# Side-chain preferences at an antibody interface with Potato virus X TGBp1

TGBp1 is a movement and silencing protein of Potato virus X. Its C-terminal helicase domain served as the target for a ranked series of antibody Fv variants. All structures and binding effects described here were inferred by computation, and none was observed experimentally.

Target sequence: ETSFRVPRKVADLIAGCGFDFETNSQEEGHLEITGIFKGPLLGKVIAIDEESETTLSRHGVEFVKPCQVTGLELKVVTIVSAAPIEEIGQSTAFYNAITRSKGLTYVRAGT

Starting heavy and light chains: VH: EVQLVQSGAEVKKPGSSVKVSCKASGGNFSNHLISWVRQAPGQGLEWMGVILLFGEKENYAQKFQGRVTITADESTSTAYMELSSLRSEDTAVYYCARGGFSGGYLDYWGQGTLVTVSS VL: NFMLTQPHSVSESPGKTVTISCTRSSGSIGPDWDQWYQQRPGSAPTTVIYEDSKRPSGVPDRFSGSIDSSSNSASLTISGLKTEDEADYYCQSNPPFQPNLVFGGGTKLTVL

This is the structural model for those sequences.
Amino acid sequence: ETSFRVPRKVADLIAGCGFDFETNSQEEGHLEITGIFKGPLLGKVIAIDEESETTLSRHGVEFVKPCQVTGLELKVVTIVSAAPIEEIGQSTAFYNAITRSKGLTYVRAGT
Amino acid sequence: EVQLVQSGAEVKKPGSSVKVSCKASGGNFSNHLISWVRQAPGQGLEWMGVILLFGEKENYAQKFQGRVTITADESTSTAYMELSSLRSEDTAVYYCARGGFSGGYLDYWGQGTLVTVSS
Amino acid sequence: NFMLTQPHSVSESPGKTVTISCTRSSGSIGPDWDQWYQQRPGSAPTTVIYEDSKRPSGVPDRFSGSIDSSSNSASLTISGLKTEDEADYYCQSNPPFQPNLVFGGGTKLTVL
């Protein structure tokens, strides 16, 4: 699949996870992958598993699920998962969430 | 080189307001948080609030809720902090500081603006 | 919702090593990042440690940061002390997920 909007750094991550994905976007973008509690949650917060939903709810954090942002283009996206990055890279929920990004992308993952 | 340059020192009367500016250069202004931190004479650092330029969202320390307003003008790469209903205990140096990409720390600080509140 | 407690002052001789502690009153230290700032008299603060142990460009490697879960504290260690290290040092952390900053009360380092 080829995108005209997904930043290069995100496309590279997606391709490295084994998805057939390419971008023609000239935007380098920003991508950071850190632990779930490492820093504030910026932009649109998307939770991709039940454990992360529970954790965010417990802390009073507003979030959406990937289905709630289908088709949107978002300048700043933070994806939250309780699973380590190695596991979430195979997830359709992760793919659907991260491909909403046009600019700044943050992944908060388990360790 | 990233630089944050603040407006000059001000002397204010109790009950008035002050608005301090913070102009950023040498980096991408709109991709970073801007925090405001004050320091009363001989005292420590006290966080006042932050603006998320992406999304134009603010978050304020509870102590200042209702008295502080933080805004930004992306076209001029300038953030502003306005503090109203000034009291003598608001005498302090006011700093702006830019958040690093992760948003959990400050990577560059302005030079500070002394605001003196006296009758 | 939490406080960061630092010793009010510490002193040590040039060439020696000093450690400044930063103890968190509630919640575990370590899940969130901790930062350290240096402020020389009359100057704005500057960042010397971010994300627990990282140094910005230009900060010498004799500055190091660490976390001790058993004492619920972060530490700034300065080895090979120089007179130019005489300053106030502040630790800083965040509540979970929030952009709010919490500063410690500051530690005055005297180099004698």
């Amino acid at each position: 699949e080829t995108s005209f909007r997904v930043p290069r750094k995100v496309a590279d991550l997606i391709a490295g996870c084994g998805f057939d994905f390419e971008t023609n976007s000239q935007e380098e973008g920003h991508l950071e992958i850190t632990g779930i509690f490492k820093g504030p949650l910026l932009g649109k917060v998307i939770a991709i598993d039940e454990e992360s939903e529970t954790t965010l709810s417990r802390h009073g954090v507003e979030f959406v699920k990937p289905c709630q942002v289908t088709g949107l283009e978002l300048k700043v996206v933070t994806i939250v998962s309780a699973a380590p990055i190695e596991e979430i890279g195979q997830s359709t929920a992760f793919y659907n969430a991260i491909t909403r990004s046009k600019g700044l992308t943050y992944v908060r993952a388990g360790t | 080189e990233v630089q944050l340059v603040q407006s000059g020192a001000e002397v204010k009367k109790p009950g008035s307001s002050v608005k301090v500016s913070c102009k950023a250069s040498g980096g991408n202004f709109s991709n970073h948080l801007i925090s405001w931190v004050r320091q009363a004479p001989g005292q420590g650092l006290e966080w006042m609030g932050v603006i998320l330029l992406f999304g134009e969202k603010e978050n304020y320390a509870q102590k200042f809720q209702g008295r502080v307003t933080i805004t930004a003008d992306e076209s001029t790469s300038t953030a502003y902090m306005e503090l109203s209903s000034l009291r003598s205990e608001d005498t302090a140096v006011y700093y702006c500081a830019r958040g690093g990409f992760s948003g959990g720390y400050l990577d560059y600080w302005g030079q500070g603006t002394l605001v003196t509140v006296s009758s | 919702n939490f406080m960061l407690t630092q010793p009010h002052s510490v002193s040590e001789s040039p060439g020696k090593t000093v450690t400044i502690s930063c103890t968190r009153s509630s919640g575990s230290i370590g899940p969130d990042w901790d930062q350290w700032y240096q402020q020389r008299p009359g100057s704005a603060p500057t960042t010397v440690i971010y994300e627990d142990s990282k140094r910005p460009s230009g900060v010498p490697d004799r500055f190091s940061g660490s976390i001790d879960s058993s004492s619920n504290s972060a530490s700034l260690t300065i080895s090979g002390l120089k007179t130019e290290d005489e300053a106030d040092y502040y630790c800083q952390s965040n509540p979970p997920f929030q952009p709010n900053l919490v500063f410690g009360g500051g530690t005055k380092l005297t180099v004698l």

The site centred on a target loop running from I36 to L42. It also took in helical residues T55, L56 and H59, the nearby V61, and strand residues H30, E32, V76, L104 and Y106. Numbering is sequential along each chain and follows no antibody scheme. Binder residues are marked heavy or light, and unmarked residues belong to the target. Each step was made from, and compared with, the best design so far, termed the incumbent.

## The light-chain loops and CDR-H3

The first step combined light P31Q with light F97Y, and the pair appeared detrimental to predicted binding. Light F97 had occupied a largely nonpolar pocket formed by I36, F37, L41, T55, L56, H59 and V61. Tyrosine stayed there but lost I36, perhaps because its hydroxyl was poorly accommodated, while light Q31 lacked the proline's backbone hydrogen bond to K38. Either mutation could have been responsible.

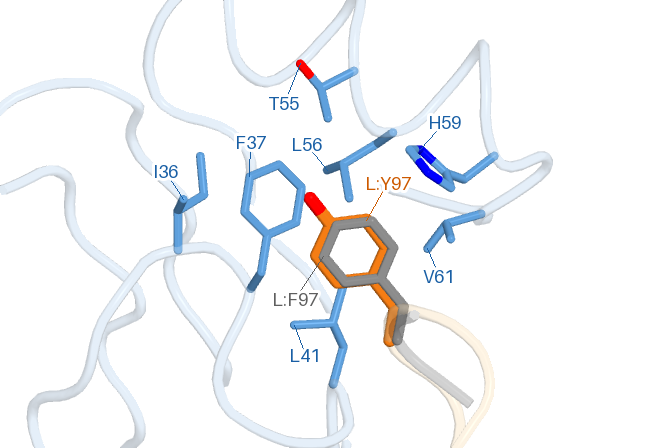
Light F97Y among target I36, F37, L41 and H59, with the old side chain gray, the new one orange and target residues blue. The close-ups each come from a single predicted structure, whose polar contacts are dashed; some don't hold up in repeat predictions, and the text doesn't count them.

In the light W33Y variant, the binder's modelled hold on the target was essentially unchanged. The CDR-L1 tryptophan had rested against T34, K38 and G39, whereas the smaller ring reached only K38, and light P31 lost its contacts. These losses seemed to cost little, but the incumbent was retained.

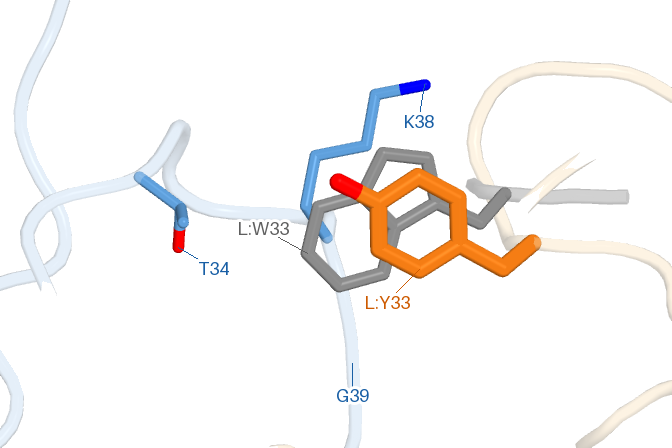
Light W33Y beside target T34, K38 and G39.

Predicted affinity after heavy F101R and light D32F stood slightly above that of the incumbent, and both were carried forward. Light D32 had only grazed the target; phenylalanine lay against F37 and made a backbone hydrogen bond to K38. Heavy R101 kept contact with H30 but lost a backbone bond to Y106 and approached the like-charged K9. The salt bridge from light D52 to K38 also disappeared. Added aromatic contact may have outweighed these costs, although neither mutation was tested alone.

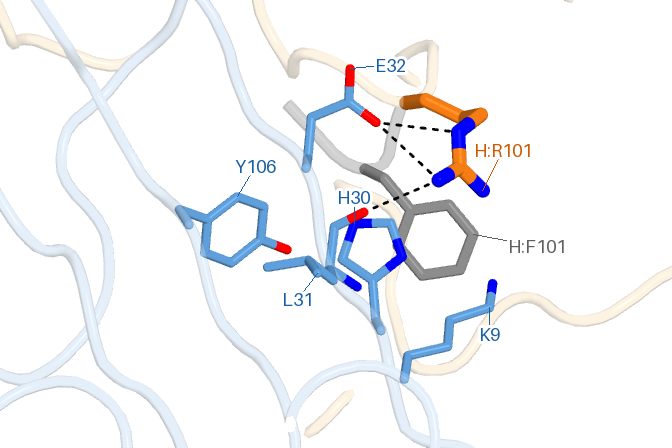
Heavy F101R near target K9, H30, E32 and Y106.

After light W33D and light N94A, the binder was expected to bind much as before, and neither was kept. The aspartate gave up T34 but formed a salt bridge with K38, while the alanine shed faint contacts with F37 and G39. Heavy S102 gained hydrogen bonds to E32. Loss of the backbone bonds from light G30 and light F32 to K38 may have offset the gains.

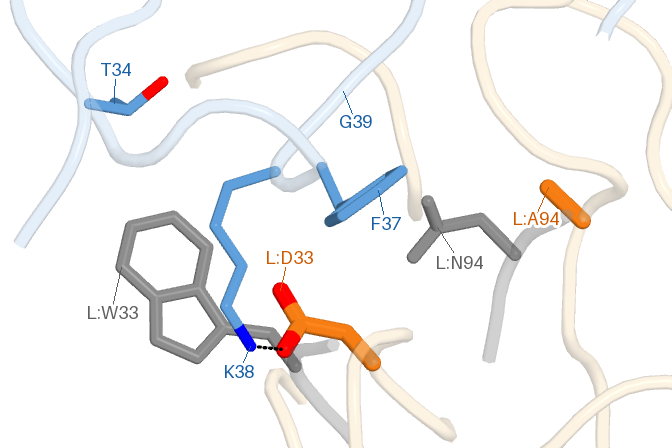
Light W33D and light N94A with target T34, F37, K38 and G39.

Heavy S102D with light W33E appeared severely detrimental to predicted binding. The serine had made a backbone hydrogen bond to R108, and the tryptophan had touched T34 and K38. Burying two new carboxylates could be costly, but the variant could not be placed reliably on the target, so the cause remained uncertain.

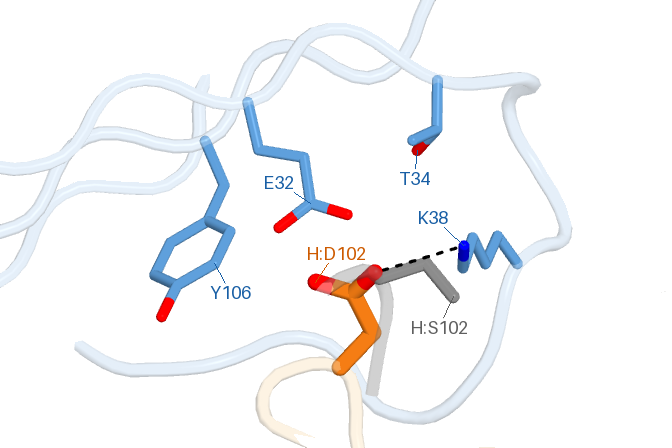
Heavy S102D with target E32, T34, K38 and Y106.

## CDR-H1, CDR-H2 and CDR-L3

In the variant bearing heavy N31K and heavy F54N, the computed hold was about the same, and the incumbent stayed. The lysine kept H30, lost L104 and came near the positive K9. The asparagine retained K75 and L104, trading contact with V76 for a backbone hydrogen bond to K75. An aromatic ring thus seemed dispensable at heavy position 54.

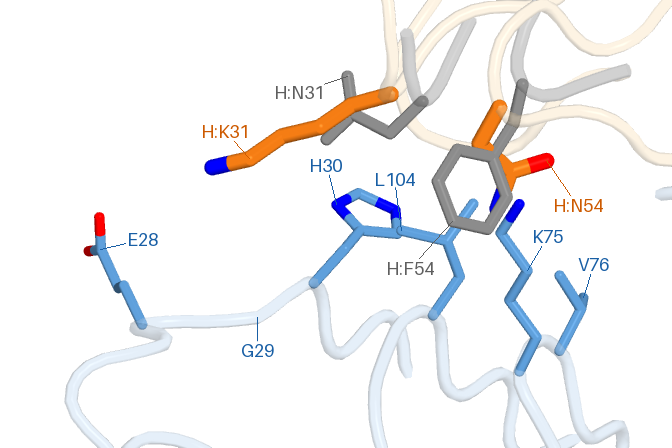
Heavy N31K and heavy F54N near target H30, K75, V76 and L104.

Predicted affinity after light P96L and light F97L stood far below that of the incumbent. Light P96 had lain against F37 and H59, while light F97 filled the pocket and paired its backbone with that of L41. No dependable bound arrangement emerged. Losing the proline's rigidity, the aromatic ring or both may have unseated CDR-L3.

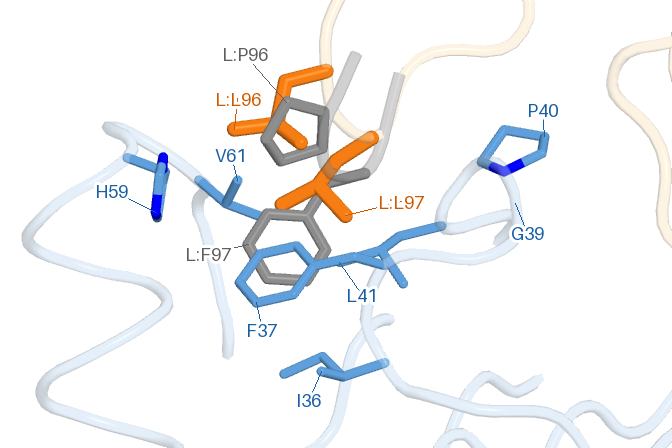
Light P96L and light F97L with target F37, L41, H59 and V61.

After light P99V, the binder was predicted to bind about as tightly as before. Valine covered P40 as proline had, suggesting that either small nonpolar side chain sufficed. Light D52 regained its salt bridge to K38 without evident benefit, and the mutation was not retained.

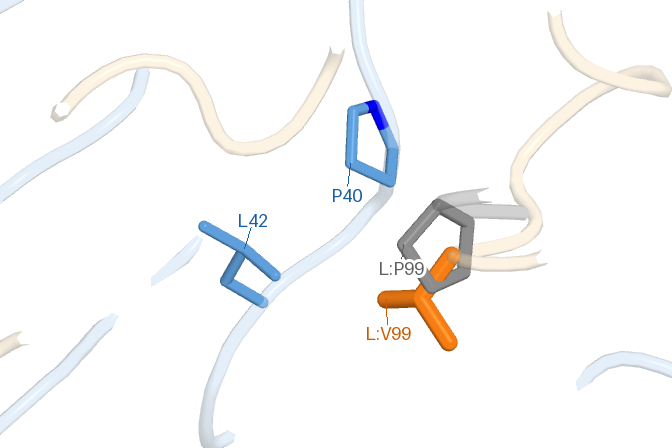
Light P99V beside target P40 and L42.

Heavy E56G with light F97K appeared strongly detrimental to modelled binding. The glutamate had merely brushed G43 and V76, and glycine made no lasting contact. The lysine abandoned the pocket and the L41 backbone bond, touching only G60, plausibly because a charge was unwelcome among nonpolar residues. Light Q98 picked up a hydrogen bond to L41, which did not compensate.

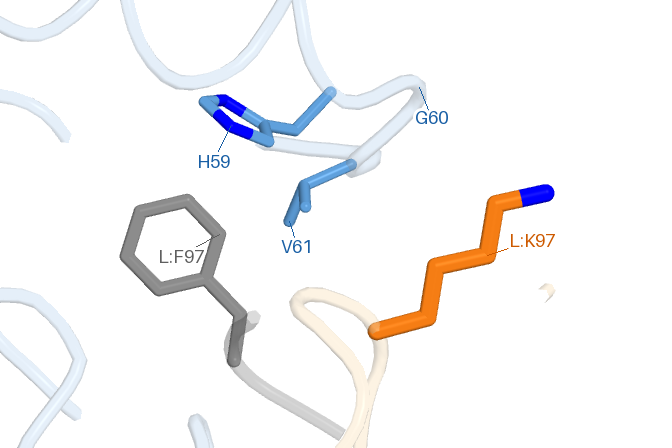
Light F97K near target H59, G60 and V61, with the previous binder superimposed on the new pose.

When heavy E56Y accompanied light F97K, the predicted hold was again much weaker. This complex was too uncertain for contacts to be assigned. Similar losses with either a tiny or a bulky residue at heavy position 56 pointed toward the shared lysine, without isolating it.

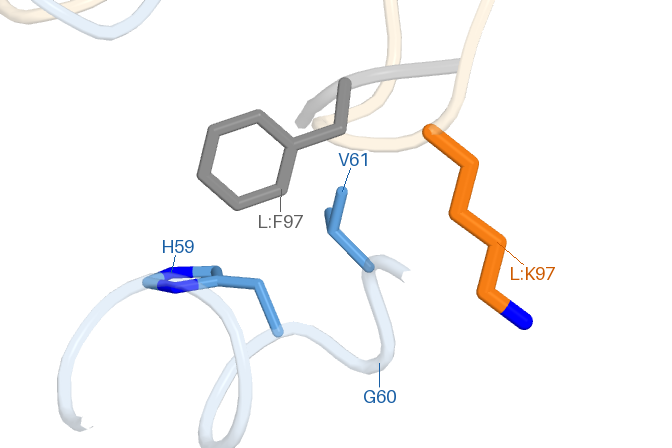
Light F97K in the heavy E56Y variant near target H59, G60 and V61, with the previous binder overlaid on the new pose.

Computed affinity after heavy F54Y and heavy G104I stood level with that of the incumbent, which remained in place. The tyrosine preserved contacts with K75, V76 and L104 and added G103. In CDR-H3, isoleucine reached K38 and G39, where glycine had only skimmed P40, while light W33 lost T34. The added contacts brought no clear advantage.

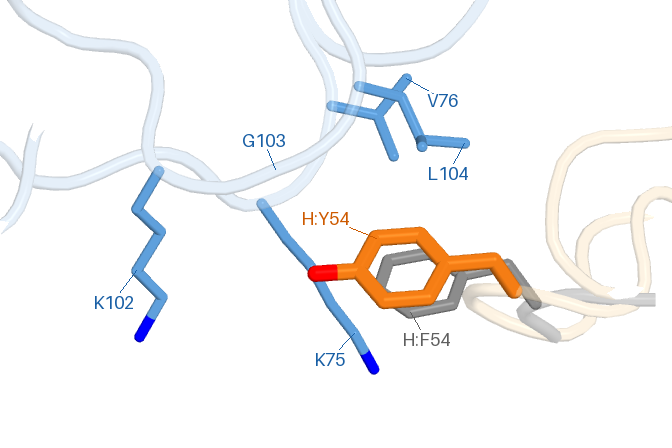
Heavy F54Y with target K75, V76, G103 and L104.

## The target's central loop and its flanks

After light W33D alone, the binder was predicted to bind more loosely, though with some doubt. As in the fourth step, a salt bridge to K38 formed while contact with T34 and the backbone bonds from light G30 and light F32 were lost. Pairing charges with K38 apparently did not repay the disturbance to CDR-L1.

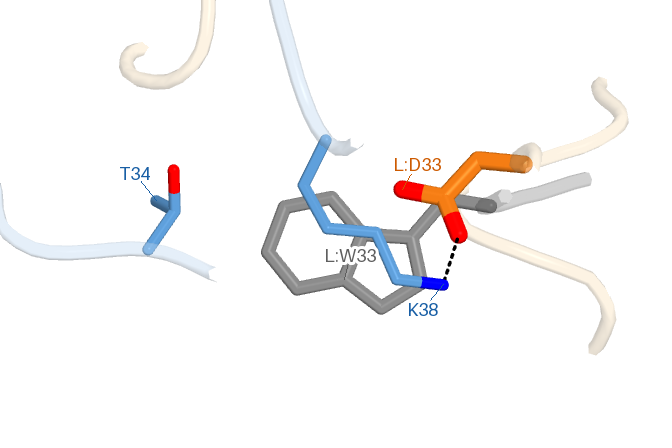
Light W33D beside target T34 and K38.

Heavy F54Y with light F97N appeared detrimental to computed binding. The tyrosine again added G103, but the small, polar asparagine made only glancing contact with H59, G60 and V61 and lost the L41 backbone bond. Because heavy F54Y had been tolerated in another pairing, the vacated pocket was the likelier cause.

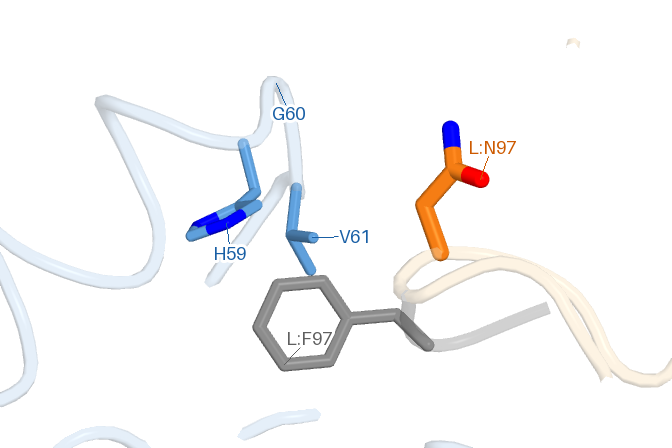
Light F97N near target H59, G60 and V61, with the previous binder aligned to the new pose.

In the light P31D variant, the binder's predicted hold was stronger, and this design became the incumbent. Aspartate lay against F37 as proline had, and heavy F54 gained contact with L42. A negative charge near K38 might have helped, but no salt bridge was modelled, and the contacts did not clearly explain the gain.

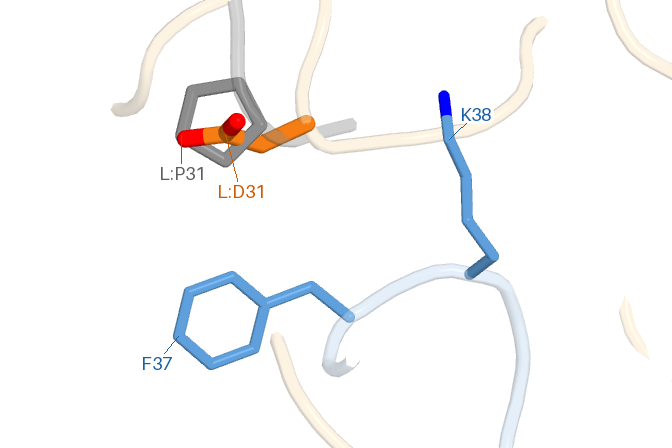
Light P31D beside target F37 and K38.

Expected affinity after heavy F54Y alone stood level with that of the new incumbent. The ring kept L42 and V76 and exchanged L104 for G43. The extra hydroxyl seemed to matter little on this surface, and the mutation was not carried forward.

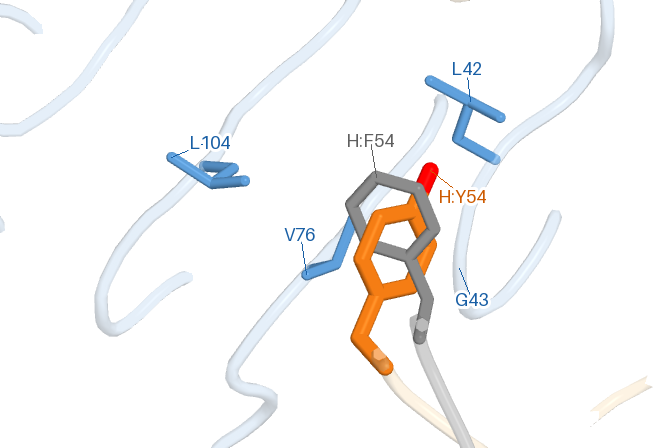
Heavy F54Y among target L42, G43, V76 and L104.

After heavy G104Y and light Q98K, the binder was expected to bind as before, and the incumbent stood. The tyrosine extended across K38, G39 and P40, where glycine had scarcely reached P40, and light W33 gained a hydrogen bond to the K38 backbone. The lysine kept a faint contact with P40 but lost those with H59 and V61. Losses elsewhere, including heavy F54 against L42, may have cancelled any benefit.

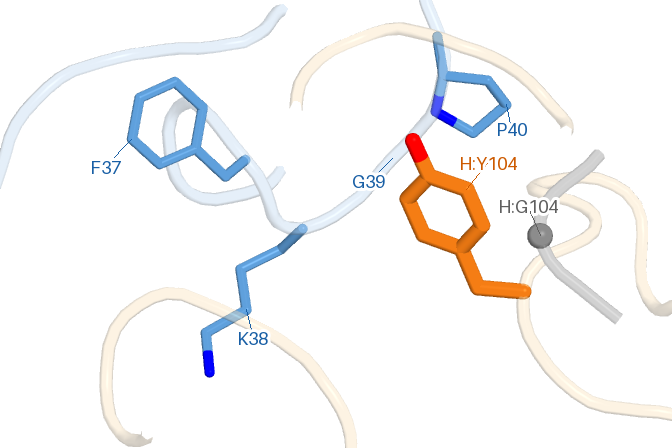
Heavy G104Y along target F37, K38, G39 and P40.

Heavy G55V with heavy G104Y appeared beneficial to predicted binding, and both were adopted. Valine met V76 from a position that had lacked stable contact, while neighbouring heavy F54 released V76 and L104. The tyrosine again covered K38 to P40, and light W33 and light N94 formed hydrogen bonds to the backbones of K38 and F37, respectively. The contrast with the preceding step could reflect the valine, the absence of light Q98K, or cooperation between the two mutations.

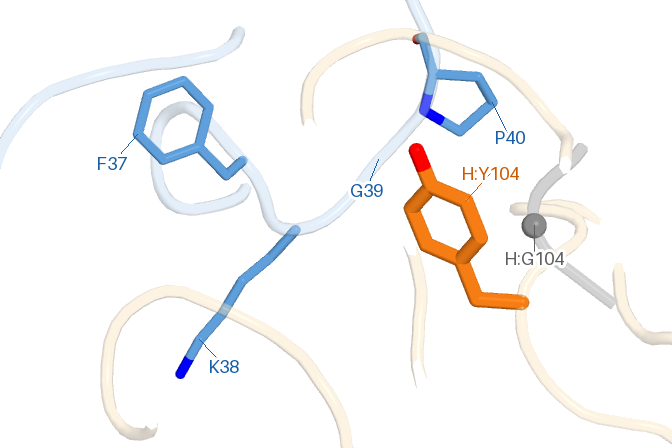
Heavy G104Y in the heavy G55V variant, with target F37, K38, G39 and P40.

In the light F97V variant, the modelled hold was far weaker. Valine preserved the backbone bond to L41 and touched L41, H59 and V61, but fell short of I36, F37, T55 and L56. This isolated mutation suggested that nonpolar character and backbone pairing were insufficient without a side chain that filled the pocket.

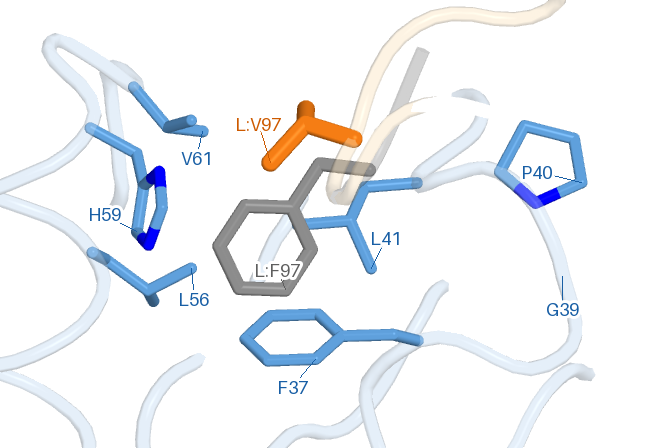
Light F97V with target F37, L41, L56, H59 and V61.

## The interface as a whole

The best design carried heavy G55V, heavy F101R, heavy G104Y, light P31D and light D32F. Its predicted binding ranked far above that of the start, and its interface was modelled with confidence.

Final heavy and light chains: VH: EVQLVQSGAEVKKPGSSVKVSCKASGGNFSNHLISWVRQAPGQGLEWMGVILLFVEKENYAQKFQGRVTITADESTSTAYMELSSLRSEDTAVYYCARGGRSGYYLDYWGQGTLVTVSS VL: NFMLTQPHSVSESPGKTVTISCTRSSGSIGDFWDQWYQQRPGSAPTTVIYEDSKRPSGVPDRFSGSIDSSSNSASLTISGLKTEDEADYYCQSNPPFQPNLVFGGGTKLTVL

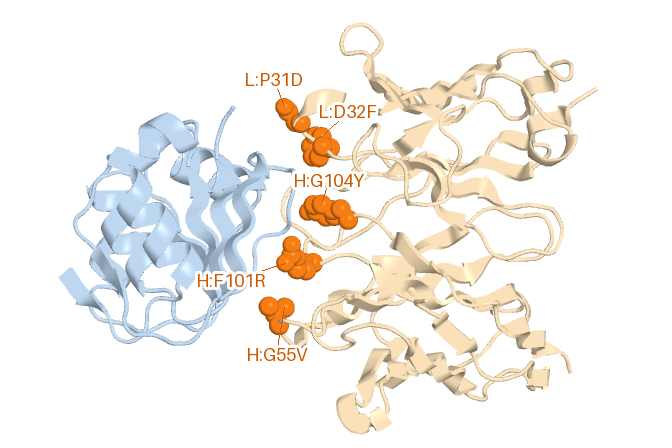
The final complex, with the target pale blue, the binder pale orange and side chains that differ from the start shown as orange spheres.

Above all, the predictions favoured phenylalanine at light position 97, seated between the target's central loop and helix and backbone-bonded to L41. Around it they favoured broad coverage of F37 to P40, provided by light F32, light W33, light P96 and heavy Y104, with hydrogen bonds to the loop's backbone. Aspartate was preferred to proline at light position 31, the only gain traced to a single mutation. Heavy V55 against V76 and heavy R101 against H30, like light F32 and heavy Y104, were supported only as members of pairs.

Heavy position 54 tolerated aromatic or polar residues, light position 99 accepted valine, and light position 33 accepted tyrosine. The predictions gave no reason to pursue a salt bridge to K38 through an acid at light position 33, where the results were neutral at best. They argued most consistently against replacing light F97, since every variant with a smaller, more polar or charged residue there ranked lower.